# Substitutions in an antibody Fv against dimethylamine corrinoid protein 2

The target was the B12-binding domain of dimethylamine corrinoid protein 2 from Methanosarcina acetivorans.

Target (residues unprefixed): LGVIVNGTVEGDVHDIGKSIVSTMLQSAGFEVHDIGRDVPIKNFVEKAKEVNADMIGLSALMTTTMQGQRDVIELLKEEGMRERVKVMVGGAPATQAWADKIGADCYAENASEAVAKAKELLLGK

Starting Fv (heavy chain H:, light chain L:, each numbered sequentially): VH: QVQLVQSGAEVKKPGASVKVSCKAFGYTFTSYAIHWVRQAPGQGLEWVGWIAPKRGTTRYAQKFQGRVTMTRDTSISTAYMELSRLRSDDTAVYYCARQESTAYSTTFSWGQGTMVTVSS VL: DIQMTQSPSSVSASVGDRVTIACQASQYVREFVNWYQQRPGKAPQLLIYKASNLQSGVPSRFSGSGSGTDFTLTINSLQPEDFATYYCQQYNQDPFTFGGGTKLEIK

All structures and outcomes here were computed predictions, and none was confirmed by experiment.

## Round 1: H:A33V + H:Y104R

The model said H:A33V + H:Y104R left the interface about as strong as before. In CDR-H1, alanine had only grazed E78, whereas the larger valine rested against E79. However, H:W50 lost its own E79 contact, suggesting an even trade. Position H:104 in CDR-H3 stayed at the fringe of E83. The starting design remained the running best.

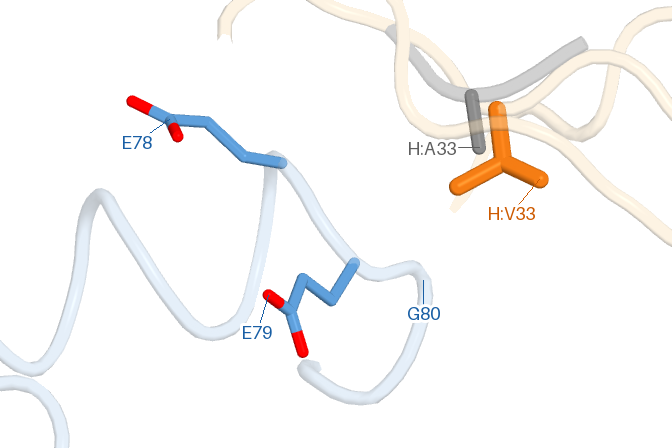
H:A33V beside target E78, E79 and G80, with the old side chain gray, the new one orange and target residues blue. Only one of the repeated predictions is pictured each time, with dashes for its possible hydrogen bonds; the discussion ignores those that don't recur across predictions.

## Round 2: H:A52K + L:F32H

For H:A52K + L:F32H, predicted binding deteriorated sharply, and the pair was dropped. H:A52 had lain at the edge of E78 and E79, while L:F32 had pressed against E83 and R84. The new complex could not be placed reliably, so crowding by lysine and loss of the phenylalanine's nonpolar surface were only possible explanations.

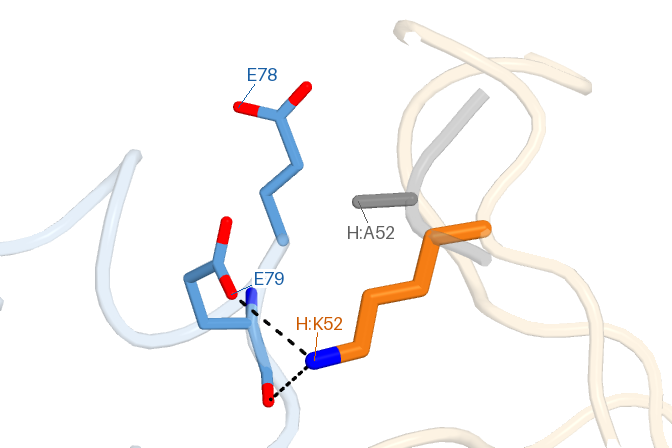
H:A52K with target E78 and E79.

## Round 3: H:A103E + L:Q93S

Edited by H:A103E + L:Q93S, the Fv was expected to bind about as strongly. Position H:103 stayed marginal near R82 and E83. In CDR-L3, the shorter serine lost glutamine's hydrogen bond to N52, and the L:D94 salt bridge to R84 also went. New hydrogen bonds from H:S101 to the R82 and E83 backbone may have compensated. Neither substitution was kept.

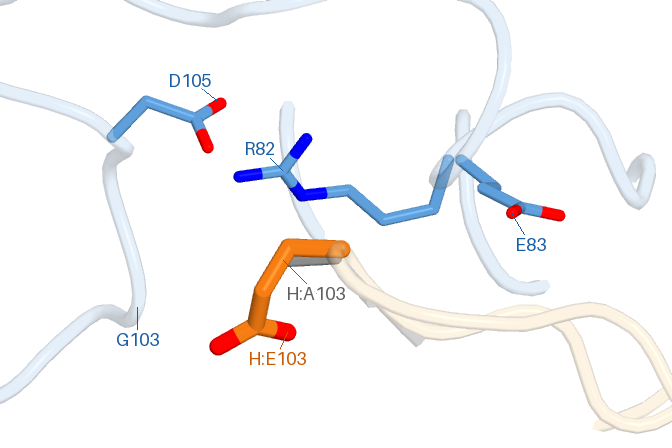
H:A103E with target R82, E83, G103 and D105.

## Round 4: H:S31N + H:W50T + L:Y91Q

Against the running best, H:S31N + H:W50T + L:Y91Q was predicted to make a far poorer binder, and was discarded. H:S31 had been peripheral, but H:W50 had leaned on E79, and L:Y91 had hydrogen-bonded to E83 and, through its backbone, to R84. Removing both aromatic side chains plausibly cost too much packing, though no dependable structure emerged to show it.

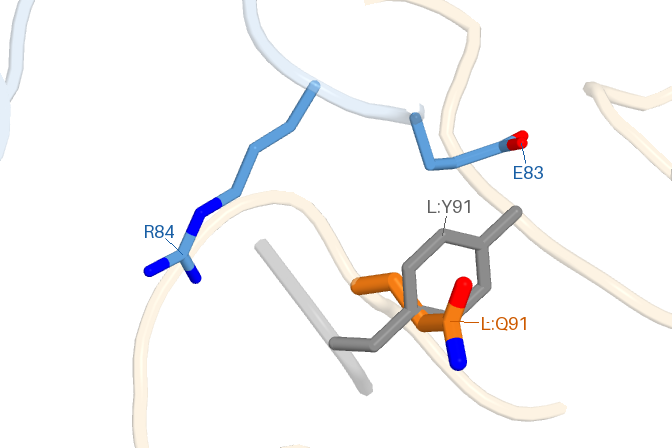
L:Y91Q with target E83 and R84.

## Round 5: H:T102Q + H:A103E + L:N92S

H:T102Q + H:A103E + L:N92S greatly weakened predicted affinity and was rejected. H:T102 had shared a backbone hydrogen bond with E83, while L:N92 had only brushed N52 and R84. H:A103E had been tolerated in round 3. With the new binding geometry uncertain, the contacts did not explain the drop.

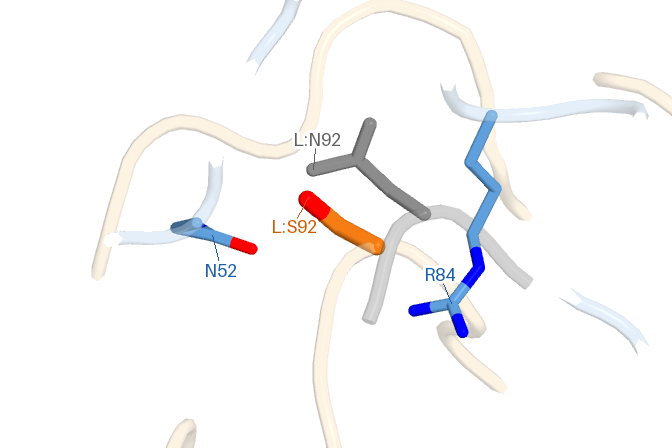
L:N92S with target N52 and R84.

## Round 6: H:Y104R

With H:Y104R alone, the modelled association seemed to hold. Like tyrosine, arginine merely skimmed E83, forming no salt bridge despite its complementary charge. Nearby, L:Y91 exchanged its backbone hydrogen bond to R84 for packing. The running best did not change.

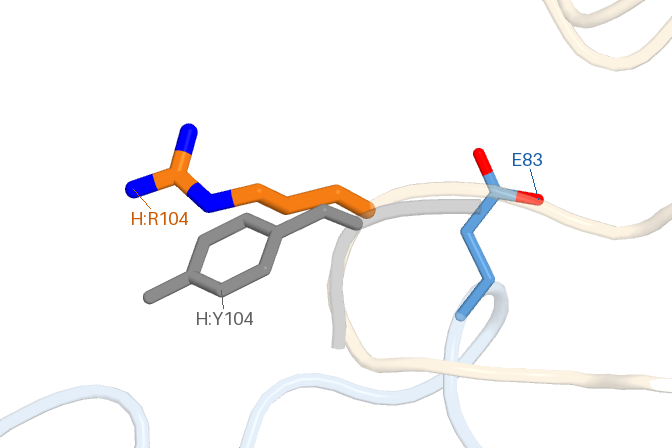
H:Y104R with target E83.

## Round 7: H:Y104R + L:D94E

The model said H:Y104R + L:D94E strengthened the interface, making this the running best. Aspartate at L:94 had formed a salt bridge with R84, whereas glutamate, one methylene longer, paired with target K49. H:S101 also gained hydrogen bonds to the R82 and E83 backbone. Since H:R104 remained peripheral and had been neutral alone, glutamate's extra reach was the likelier cause.

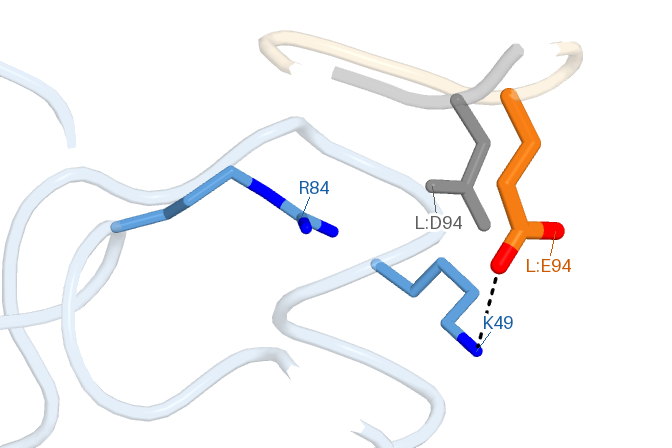
L:D94E with target K49 and R84.

## Round 8: L:E31P

For L:E31P, predicted binding persisted essentially unchanged. Neither side chain at this CDR-L1 position contacted the target consistently. H:A33 gained a backbone hydrogen bond with E78, perhaps offsetting contacts that L:R30 and L:F96 lost with R84. The proline was not carried forward.

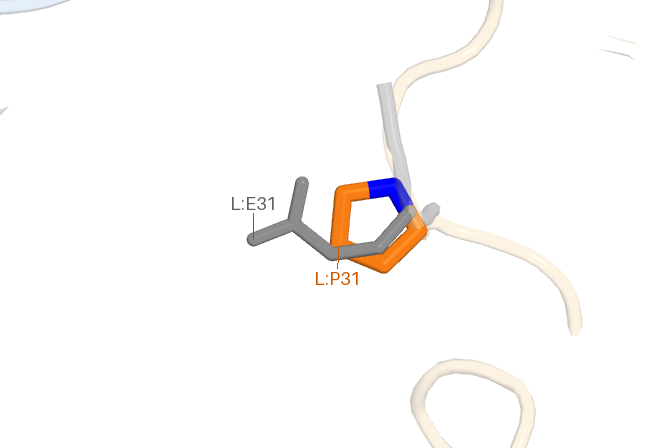
L:E31P, with no target residue near enough to draw.

## Round 9: H:K54E + L:Y91M

Edited by H:K54E + L:Y91M, the Fv was expected to bind far less strongly, so both were dropped. H:K54 had formed a salt bridge with E78, which glutamate would probably repel. Methionine lacked the ring and hydroxyl that L:Y91 had presented to E83 and R84. No trustworthy arrangement was found, and either change could have been responsible.

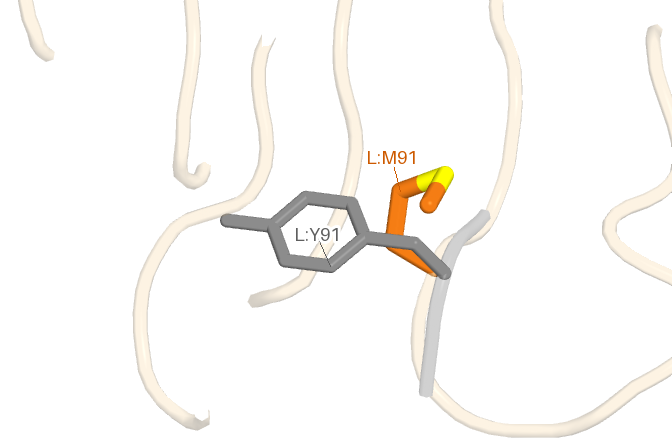
L:Y91M, with the old binder overlaid on the new pose and no target residue near enough to draw.

## Round 10: H:W50Y + H:K54N + H:T102Q

Against the running best, H:W50Y + H:K54N + H:T102Q was predicted to give a comparable binder. In CDR-H2, tyrosine replaced tryptophan's E79 packing with a hydrogen bond to K49, and asparagine held E78 by a hydrogen bond instead of a salt bridge. H:Q102 preserved the backbone bond to E83, although H:T106 lost its hydrogen bonds there. A positive charge at H:54 thus appeared dispensable in this combination. None of the three was kept.

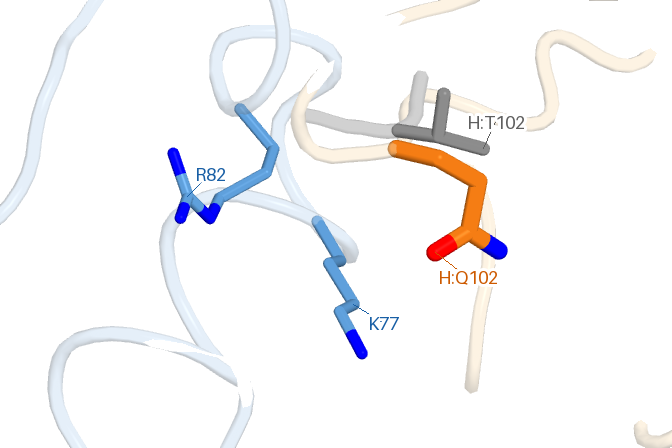
H:T102Q with target K77 and R82.

## Round 11: L:Q93E

L:Q93E severely weakened computed affinity and was rejected. Glutamine had made only glancing contact with N52 in the running best, and the variant had no reliable placement. Because serine had been tolerated here in round 3, the added charge was the likelier problem, perhaps through repulsion from target D54 or neighbouring L:E94.

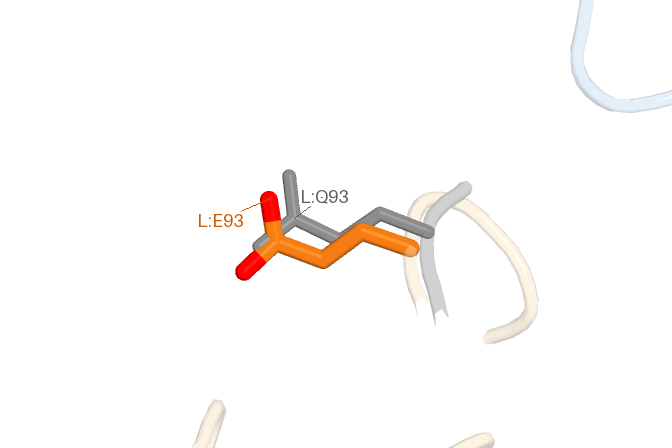
L:Q93E, with the old binder superimposed on the new pose and no target residue within drawing range.

## Round 12: H:Y32D + H:T102S + H:A103P

With H:Y32D + H:T102S + H:A103P, the modelled association seemed to improve, and all three entered the running best. H:Y32 had scarcely reached E78, but aspartate formed a salt bridge with K77, as H:E100 now did too. H:S102 retained the backbone bond to E83, and proline settled against R82, where alanine had been loose. Charge pairing and a stiffer CDR-H3 may have outweighed the loss of H:T106's hydrogen bonds to E83, but no substitution could be credited individually.

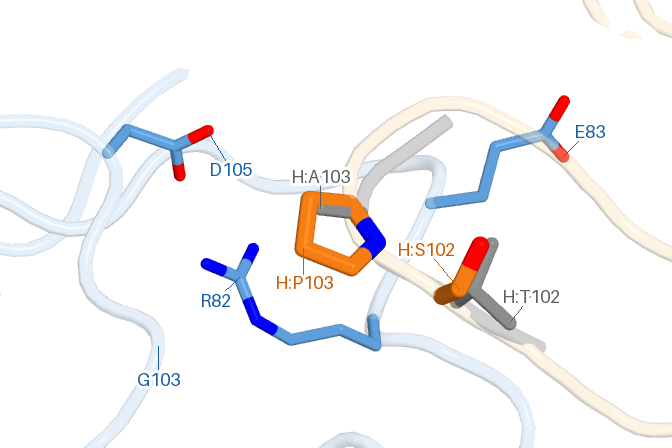
H:A103P and H:T102S with target R82, E83, G103 and D105.

## Round 13: H:S105V + L:Y91D

The model said H:S105V + L:Y91D left interface strength roughly intact. Position H:105 remained marginal to E83. Aspartate at L:91 gave up tyrosine's hydrogen bond and packing with E83 and put a like charge beside it, but added a salt bridge to R84. Meanwhile, H:Q99 and H:S101 picked up hydrogen bonds to E83. These changes apparently balanced out, and the pair was not adopted.

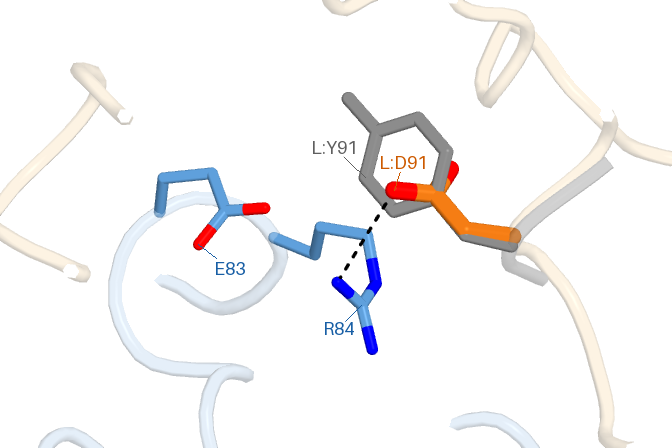
L:Y91D with target E83 and R84.

## Round 14: L:R30K

For L:R30K, predicted binding improved slightly, and the substitution was kept. Lysine preserved this CDR-L1 position's salt bridge to D54 and hydrogen bond to the N52 backbone, while giving up packing with N52 and a bond to the A53 backbone. It also avoided arginine's close approach to R84, so reduced repulsion may explain the small gain.

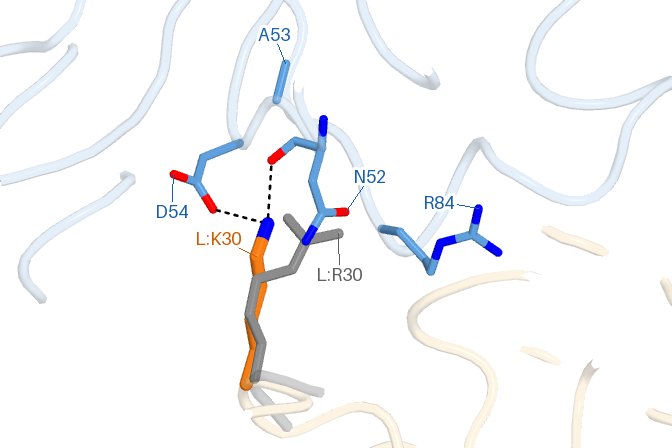
L:R30K with target N52, A53, D54 and R84.

## The final design and what the target wants

The overall best carried H:Y32D + H:T102S + H:A103P + H:Y104R + L:R30K + L:D94E. It had a confidently modelled interface and was predicted to bind far better than the start.

Final Fv: VH: QVQLVQSGAEVKKPGASVKVSCKAFGYTFTSDAIHWVRQAPGQGLEWVGWIAPKRGTTRYAQKFQGRVTMTRDTSISTAYMELSRLRSDDTAVYYCARQESSPRSTTFSWGQGTMVTVSS VL: DIQMTQSPSSVSASVGDRVTIACQASQYVKEFVNWYQQRPGKAPQLLIYKASNLQSGVPSRFSGSGSGTDFTLTINSLQPEDFATYYCQQYNQEPFTFGGGTKLEIK

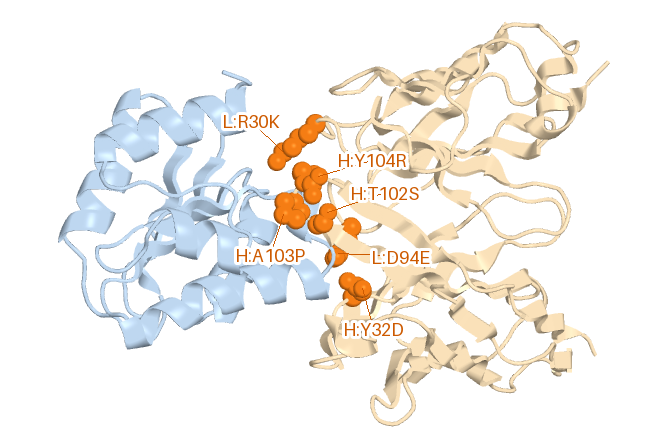
The final complex, with the target pale blue, the binder pale orange and side chains that differ from the start as orange spheres.

The predictions favored matching charge locally: acids at H:32 and H:100 for K77, glutamate at L:94 for K49, lysine at L:30 for D54, and basic or hydrogen-bonding side chains at H:54 and H:55 for E78. CDR-H3 gripped the backbone from G80 to E83, with serines at H:101 and H:102 and proline at H:103 in the best design. Aromatics at H:50, L:32 and L:91 supplied packing around E79, E83 and R84, although tyrosine at H:50 and aspartate at L:91 were tolerated in combinations offering replacement contacts.

The clearest thing to avoid was glutamate at L:93. The predictions also disfavored combinations that put an acid at H:54, a lysine at H:52 alongside histidine at L:32, or nonaromatic residues at both H:50 and L:91, as well as H:T102Q + H:A103E + L:N92S, though the individual culprits remained unresolved.